# A nanobody against an Actinomadura oxidoreductase

The surface this nanobody covers combines an N-terminal helix, a second helix carrying a glutamate, and a strand edge beside a hydrophobic patch. It belongs to an NAD(P)H-dependent oxidoreductase from Actinomadura.

Target sequence: MEDRWSALAQSAARREGPKVRIAIIITGAADHADRAVAEWLAGRVHARGDAEVDLLDLGAACLPDRPAAHLPTPPAVRDLTPWLGAANGFLLVLPGTPPDQVRRAVSWCGDCWRAKPVGLIWYGVVPDAEGEVCALEVRSLLDSVGAVTIGEAVRFADSDRSGQADLMLAELVSRAREVPDTPCTAETPLE

Starting nanobody: QVQLQESGGGLVQAGGSLRLSCAAAGRTEYIVQMGWFRQAPGKEREFVGTMYWITGSTYYADSVKGRFIISRDNAKNTVYLQMNSLKPEDTAVYYCAADTIFNGKYDDPDYWGQGTQVTVSS

Backbone model:
Amino acid sequence: MEDRWSALAQSAARREGPKVRIAIIITGAADHADRAVAEWLAGRVHARGDAEVDLLDLGAACLPDRPAAHLPTPPAVRDLTPWLGAANGFLLVLPGTPPDQVRRAVSWCGDCWRAKPVGLIWYGVVPDAEGEVCALEVRSLLDSVGAVTIGEAVRFADSDRSGQADLMLAELVSRAREVPDTPCTAETPLE
Amino acid sequence: QVQLQESGGGLVQAGGSLRLSCAAAGRTEYIVQMGWFRQAPGKEREFVGTMYWITGSTYYADSVKGRFIISRDNAKNTVYLQMNSLKPEDTAVYYCAADTIFNGKYDDPDYWGQGTQVTVSS
């Protein structure tokens, strides 16, 4: 087991019992708005003391579209897969539009999401109707690979975002504890 | 890649103060947080405190809360650890550390400095 800062920092919180690993996923906003939300979420997970956090920037991953032809797994996919596989659950930090990077990560790494809980955090200012369309698209995509989209999404613009996040995190961590530690692979699906 | 360089360690009397510095170089745009760990002889490395990079939020181990303050200089990519009311039990090698966001390559996201000795005499 690697000597990870996040594991060392979380063990200093002195919580008992097995810990789960949550990946907070951003898509690489140029103004770092998504990173600020991710840091805020990481702080709330830290305050709980019962889960470890990794941050993943899918924008930086530079995943290609998956071709119709069966080709060797790209290096970008192979580099991302261990991080997705290690997570017991996910927090997706979403803008107001369907992110290509999320679709690509699901397309290439579908096994890494299977049976895992996923919480959605919505940032940015978008009309409610467009936000609802984006949320439905993401839920449909995650459902297609067997992920379990949990509860109500957190709207970062809401004044009650902390209460929303605490409820979501409680469900996320609870469900993540039920996920077996089974590594996923980026290699070609068996069937 | 990120390179970390600590400075500011030394000998200080109990009750005194000391400020450590850690300068980051290289691919610093991927830093999520920078912080401090310490290791006394014969003991495991322990968390001291951290600062998240974009928001500036700080978190501290209980043993140092109220005595240690983490701050930074954005222009220099430098994080500081102001250590006040030092006790002999604070004697350790202090390590600067940075945690990075996954940025497209499968590497260990954690970067460590070489450490700087802090000795608190009674």

Every structure and outcome here is computed, with no experimental check. Each variant is compared with its parent, the best design so far. Mutated residues are the nanobody's, and the residues they touch are the target's. Numbering is sequential along each chain, not an antibody scheme.

## The Glu39 helix and the strand edge

Problem: In CDR2, Ile54 rests against target His32, Arg35, Ala36 and Glu39, with a backbone hydrogen bond to Glu39. Is predicted binding tighter or looser after Ile54Tyr?

Solution: Much looser, with no reliable placement on the target. The ring may be too bulky for this helix face.

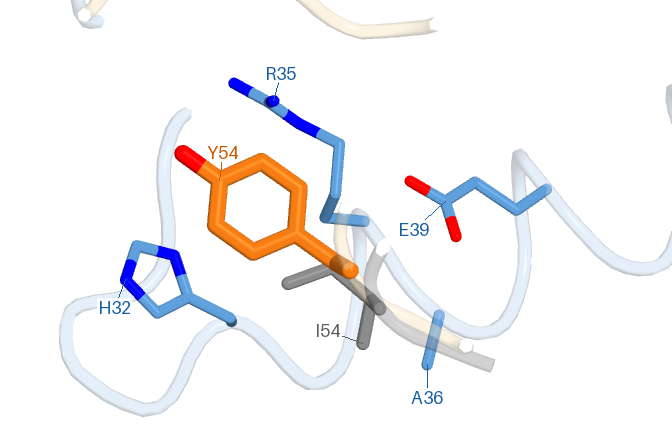
Ile54Tyr beside target His32, Arg35, Ala36 and Glu39, with the old side chain gray, the new one orange and the target blue. Dashes in these pictures mark polar contacts in a single prediction; some don't hold up in repeat predictions, and the text doesn't count them.

Problem: Ile31's backbone bonds to target Arg35, Tyr59 touches Gly43 and His46, and Ala98 grazes Trp5. Phe102 pairs its backbone with Leu55 and Asp57 and nestles among Leu56, Ala61, Asp79, Leu80 and Trp83. Are Ile31Leu, Tyr59Thr, Ala98Gly and Phe102Leu together predicted to be beneficial, detrimental or neutral?

Solution: Strongly detrimental, leaving no convincing complex. Losing both rings is a plausible cause, though no mutation is isolated.

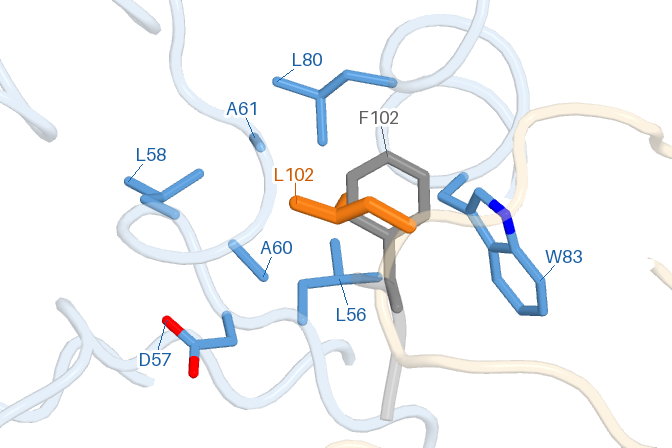
Phe102Leu near target Leu56, Leu80 and Trp83.

Problem: In CDR3, Asp99 touches target Trp5, Gly104 skims Ala60, Ala61 and Asp79, and Tyr106 covers Asp79, Pro82 and Trp83. Any predicted penalty from Asp99Gln, Gly104Asn and Tyr106Asn?

Solution: Yes, a large one, and the pose becomes uncertain. Together they may disturb the loop's shape.

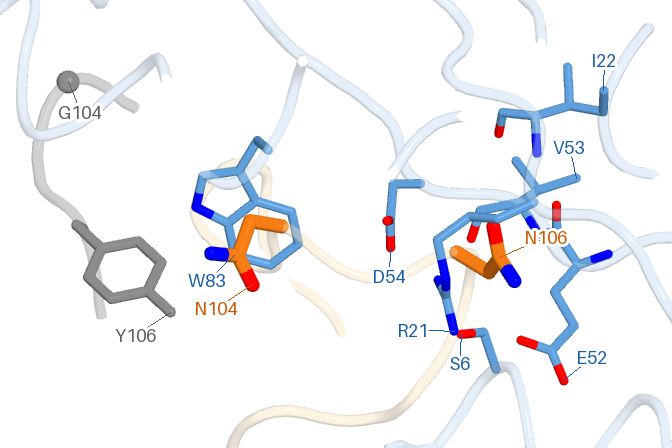
Tyr106Asn and Gly104Asn on the parent's pose, with target Ser6, Asp54 and Trp83.

Problem: Val32 meets target Leu55, Tyr52 lies on Glu39 and Ala42, and Tyr106 sits by Asp79, Pro82 and Trp83. Is a variant with Val32Ala, Tyr52Asp and Tyr106Asp expected to at least match the parent?

Solution: No, it falls far short, without a dependable pose. Both new carboxylates would approach acidic target residues, so repulsion may contribute.

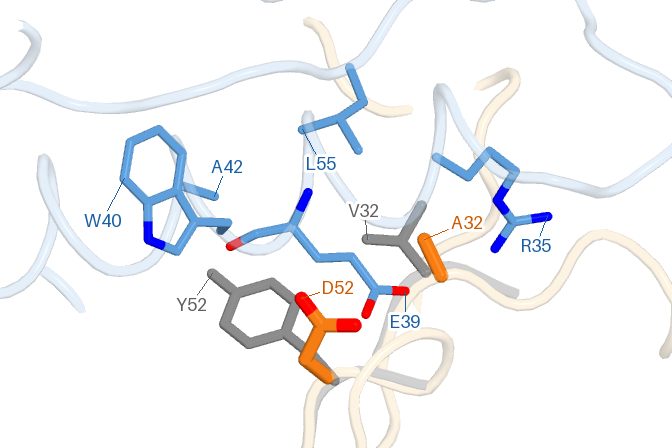
Tyr52Asp and Val32Ala on the parent's pose, with target Glu39, Ala42 and Leu55.

## The Trp83 patch, Trp5 and the helix flanks

Problem: Thr55 touches target Ala36 and hydrogen-bonds to Glu39, Asp99 leans on Trp5, and Phe102 occupies the Leu80 and Trp83 patch. Which way, if any, do Thr55Val, Asp99Lys and Phe102Tyr move predicted binding?

Solution: Sharply upward, making this the new parent. Tyr102 keeps the ring's contacts and adds a hydrogen bond to the target's Leu80 backbone. Val55 retains its packing and backbone bond but loses the side-chain bond, while Lys99 stays on Trp5.

Elsewhere, nanobody Tyr52 and Tyr59 gain bonds to the backbones of Ala42 and Gly43 respectively, and Asp110 loses its salt bridge to Arg4. The new tyrosine hydroxyl is an attractive explanation, but the credit cannot be divided.

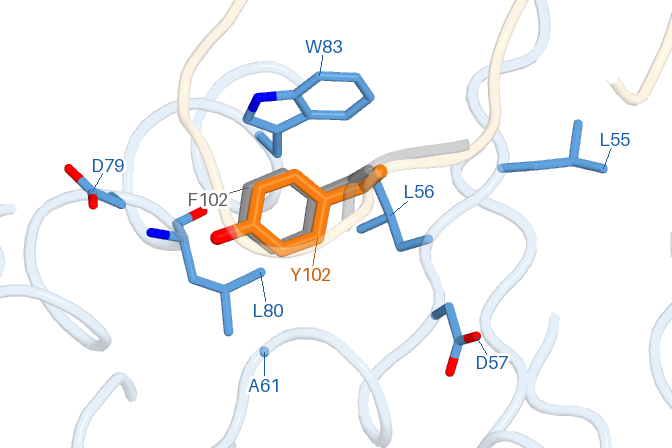
Phe102Tyr among target Leu56, Asp79, Leu80 and Trp83.

Problem: CDR1's Ile31 bonds to target Arg35 through its backbone. Is modelled binding tighter or looser after Ile31Arg?

Solution: Far looser, with no settled pose. A backbone bond doesn't explain a side-chain preference, but the new charge may repel Arg35.

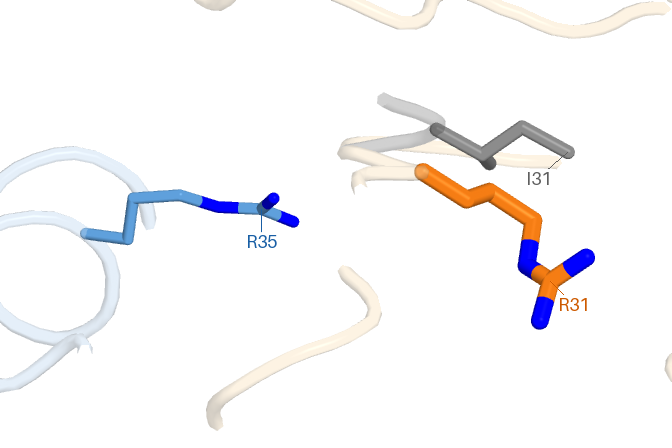
Ile31Arg on the parent's pose, beside target Arg35.

Problem: Tyr59 lies against target Gly43 and His46 and bonds to the Gly43 backbone. Is Tyr59Lys predicted to be beneficial, detrimental or neutral?

Solution: Heavily detrimental, and the nanobody's position becomes unclear. A flat ring probably suits the surface exposed at a glycine better than a flexible, charged chain.

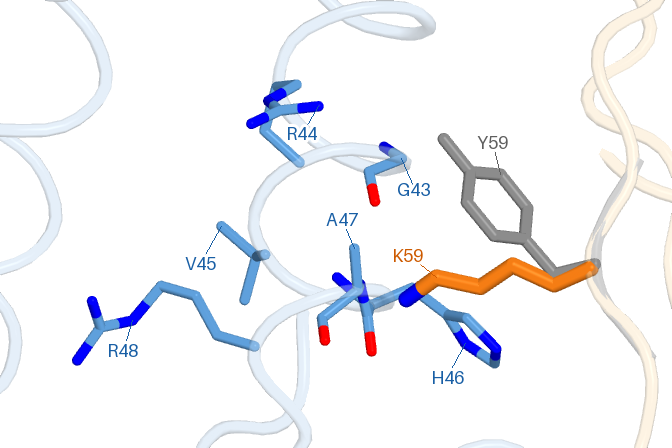
Tyr59Lys on the parent's pose, near target Gly43, Arg44 and His46.

Problem: Lys99 rests on target Trp5. Any predicted penalty from Lys99Ser?

Solution: Yes, a severe one, with no trustworthy complex. Serine may cover too little of the indole, although the fairly short aspartate supports a pose in the starting design.

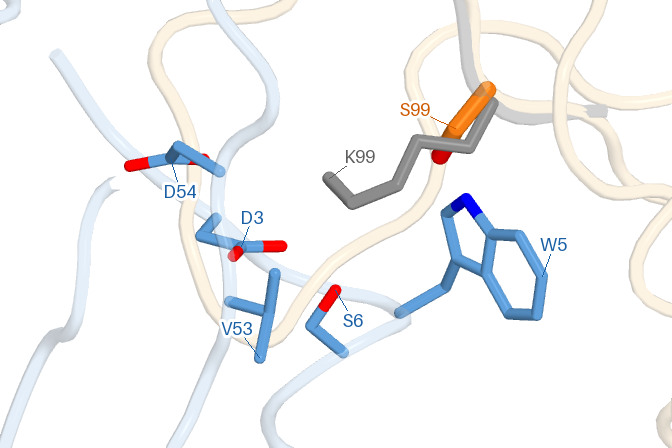
Lys99Ser on the parent's pose, near target Asp3, Trp5 and Asp54.

## CDR3 and its surroundings

Problem: Gly104 only brushes target Ala60, Ala61 and Asp79. Is Gly104Arg expected to at least match the parent?

Solution: No, it falls short. Arg104 gains packing against Ala61 and Ala76, so the loss may come from the loop needing glycine's flexibility.

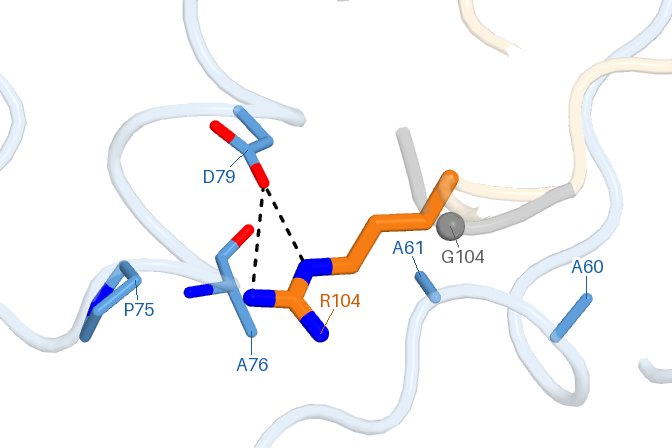
Gly104Arg beside target Ala61, Ala76 and Asp79.

Problem: Gly35 grazes target Trp5, Tyr59 holds Gly43 and His46, and Tyr102 fills the Trp83 patch. Which way, if any, do Gly35Ala, Tyr59Ser and Tyr102Val move predicted binding?

Solution: Steeply downward, with no credible pose. Two rings and their hydrogen bonds disappear at once, which probably matters.

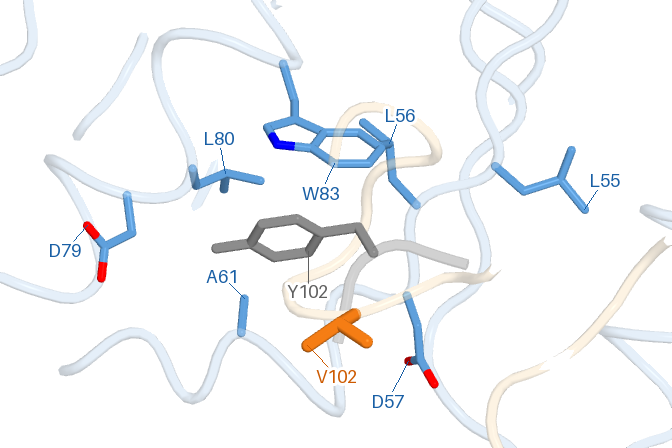
Tyr102Val on the parent's pose, among target Leu56, Leu80 and Trp83.

Problem: Tyr102 spans the target's strand edge and Trp83 patch, Asp107 skims Trp83, and Asp110 hydrogen-bonds to Trp5. Is predicted binding tighter or looser after Tyr102Glu, Asp107Val and Asp110Ile?

Solution: Much looser. Val107 packs against Trp83 and Ile110 against Trp5, but Glu102 merely grazes Ala60, and its strand pairing is gone. Nanobody Ile101 also leaves Ile26 and Leu56. A carboxylate probably suits this greasy patch, bordered by aspartates, poorly.

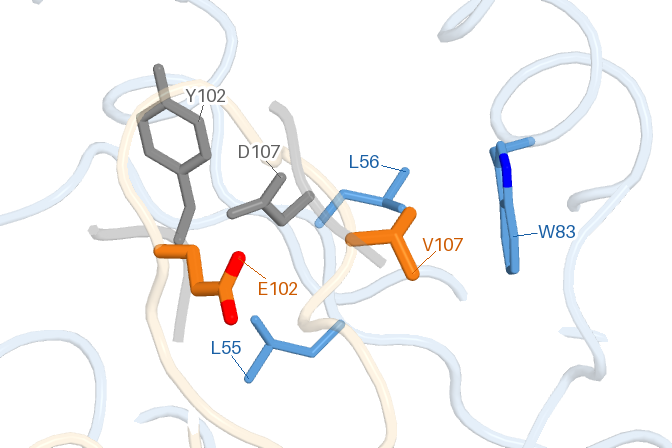
Tyr102Glu and Asp107Val near target Leu55, Leu56 and Trp83, with the parent laid onto the variant's pose.

Problem: Ala98 makes only glancing contact with target Trp5. Is Ala98Gly alone predicted to be beneficial, detrimental or neutral?

Solution: Neutral, so the parent stays. Gly98 still grazes Trp5, suggesting that the methyl contributes little.

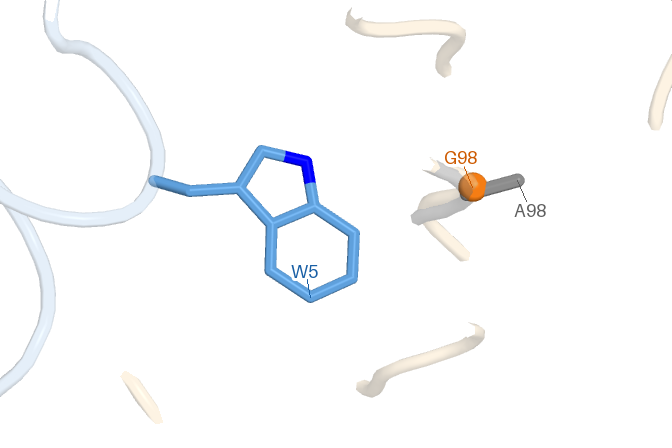
Ala98Gly beside target Trp5.

Problem: Glu29's backbone bonds to target Arg35, Tyr102 sits in the Trp83 patch, Asp107 brushes Trp83, and Asp110 bonds to Trp5. Any predicted penalty from Glu29Ile, Tyr102Glu, Asp107Asn and Asp110Ile?

Solution: Yes, a large one, with no clear binding mode. Tyr102Glu and Asp110Ile again appear together, so either could be responsible.

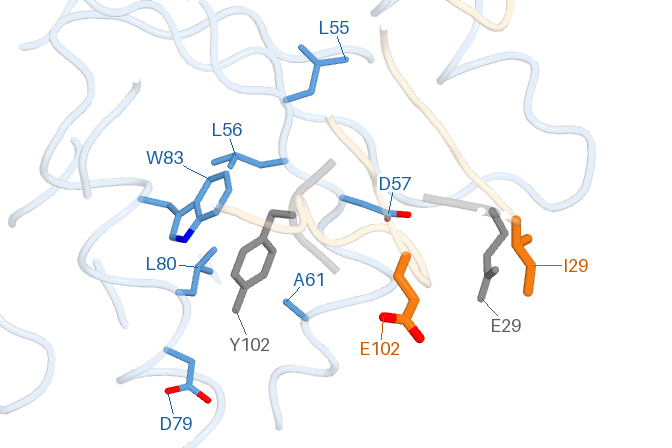
Tyr102Glu and Glu29Ile on the parent's pose, with target Leu56, Asp79 and Trp83.

Problem: Tyr106 covers target Asp79, Pro82 and Trp83. Is Tyr106Pro expected to at least match the parent?

Solution: Yes, it surpasses the parent and replaces it. Pro106 touches only Asp79, so contacts don't explain the gain. Proline may stiffen CDR3 in a useful shape.

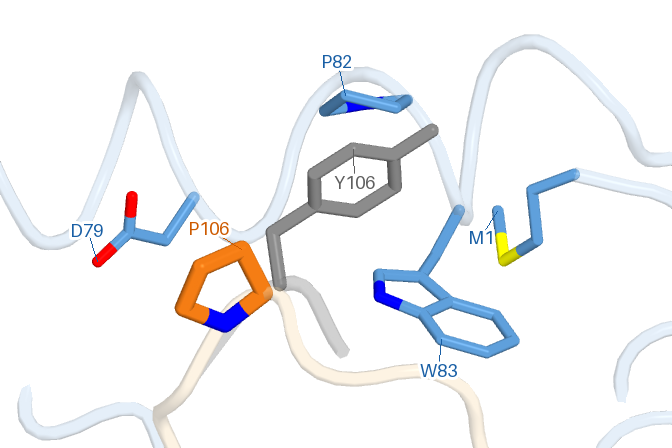
Tyr106Pro beside target Asp79, Pro82 and Trp83.

## CDR2 and the CDR3 base

Problem: Val32 touches target Glu39 and Leu55, Tyr52 covers Glu39, Ala42 and Gly43, Trp53's backbone bonds to Glu39, and Pro109 meets Trp83. Which way, if any, do Val32Thr, Tyr52Phe, Trp53Leu and Pro109Leu move predicted binding?

Solution: Upward, and all four are carried forward. Thr32, Phe52 and Leu53 preserve their contacts, while Leu109 reaches target Asp54 as well as Trp83. Nanobody Pro106 leaves Asp79. Leucine's longer reach may help, but it is not tested alone.

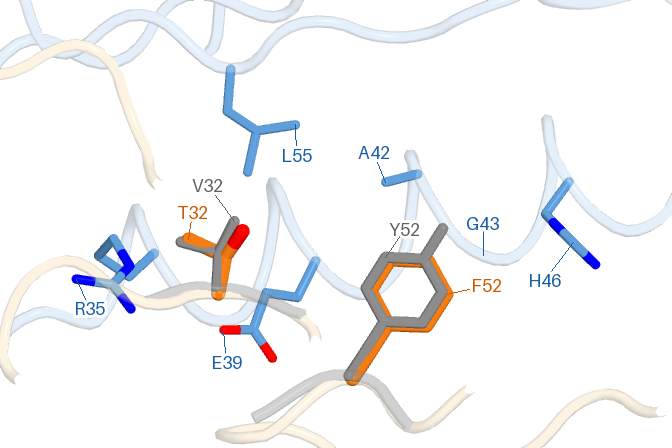
Tyr52Phe and Val32Thr near target Glu39, Ala42, Gly43 and Leu55.

Problem: Ile54 lies along target Arg35, Ala36 and Glu39. Is predicted binding tighter or looser after Ile54Leu?

Solution: Neither, really, and the parent stays. Leu54 keeps Arg35, Ala36 and the backbone bond to Glu39, but stops packing on Glu39. Nanobody Leu109 also slips off target Asp54. Position 54 seems to accept an aliphatic residue of similar size.

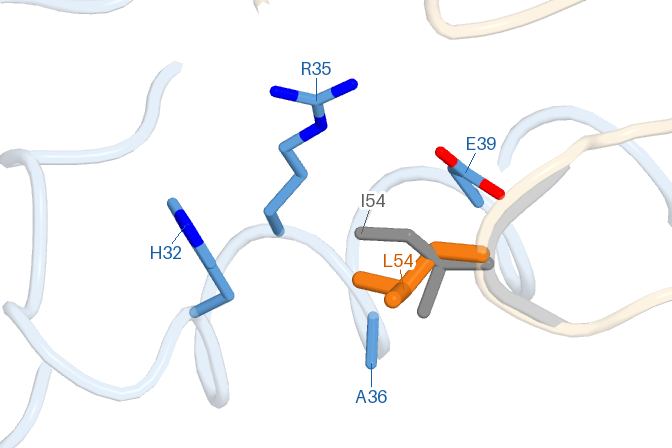
Ile54Leu beside target Arg35, Ala36 and Glu39.

Problem: Phe52 covers target Glu39, Ala42 and Gly43, Val55 meets Ala36 and Glu39, and Tyr59 holds Gly43 and His46. Are Phe52Tyr, Val55Asn and Tyr59Glu together predicted to be beneficial, detrimental or neutral?

Solution: Strongly detrimental. The pose shifts: Tyr52 moves to His46, Asn55 just brushes Gly43, Glu59 forms salt bridges with Arg14 and Lys19, and CDR1 loses contacts. Earlier parents tolerate Tyr52, so the other two mutations are likelier causes.

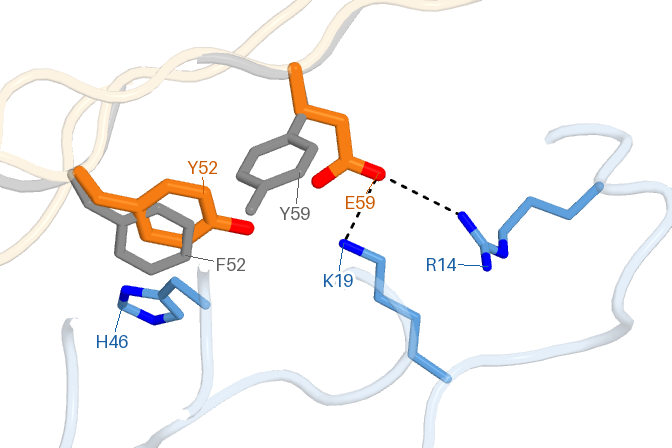
Tyr59Glu and Phe52Tyr near target Arg14, Lys19 and His46, with the parent laid onto the variant's pose.

Problem: Tyr59 touches target Gly43 and His46, Lys99 lies on Trp5 near the like-charged Arg4, and Leu109 meets Asp54 and Trp83. Any predicted penalty from Tyr59Thr, Lys99Asn and Leu109Met?

Solution: Yes, a heavy one, and no firm pose emerges. The cause is not isolated, though both Tyr59 and Lys99 have proved sensitive to single mutations.

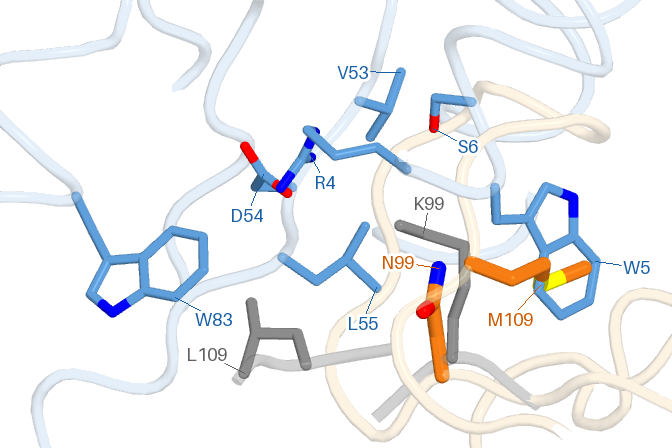
Lys99Asn and Leu109Met on the parent's pose, near target Arg4, Trp5, Asp54 and Trp83.

## The whole interface

The best design carries Val32Thr, Tyr52Phe, Trp53Leu, Thr55Val, Asp99Lys, Phe102Tyr, Tyr106Pro and Pro109Leu. It is confidently modelled and predicted to bind far better than the start.

Final nanobody: QVQLQESGGGLVQAGGSLRLSCAAAGRTEYITQMGWFRQAPGKEREFVGTMFLIVGSTYYADSVKGRFIISRDNAKNTVYLQMNSLKPEDTAVYYCAAKTIYNGKPDDLDYWGQGTQVTVSS

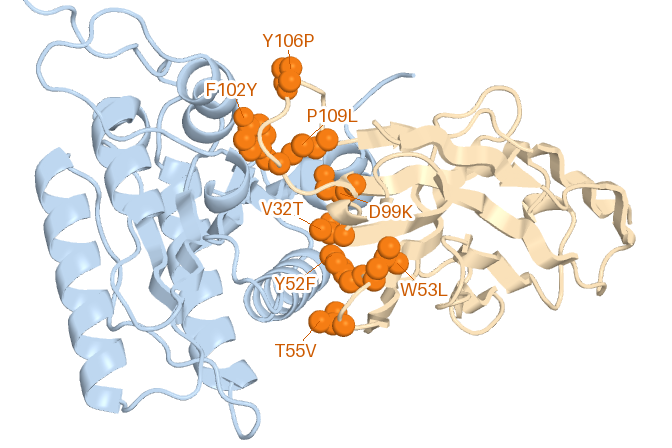
The final complex, with the target pale blue, the nanobody pale orange and the changed side chains as orange spheres.

The predictions favor an aromatic residue at nanobody position 102, with tyrosine in the best design. It fills the target's Leu56, Leu80 and Trp83 patch and pairs with the strand edge beside nanobody Ile101. Target Trp5 is enclosed by the nanobody's Gln33, Phe37, Ala97, Lys99, Asp110 and Trp112, with lysine strongly preferred to serine at 99.

Along the target's Glu39 helix, the predictions favor backbone hydrogen bonds from CDR1 and CDR2, with nanobody Ile31, a ring at 52, isoleucine or leucine at 54, and Tyr59. In CDR3 they favor Gly104 and Pro106, probably for loop shape.

They argue against arginine at 31 or 104, tyrosine at 54, and giving up the ring at 59 or 102. Variants that put acids near the target's carboxylates also fare badly, though only combinations test this.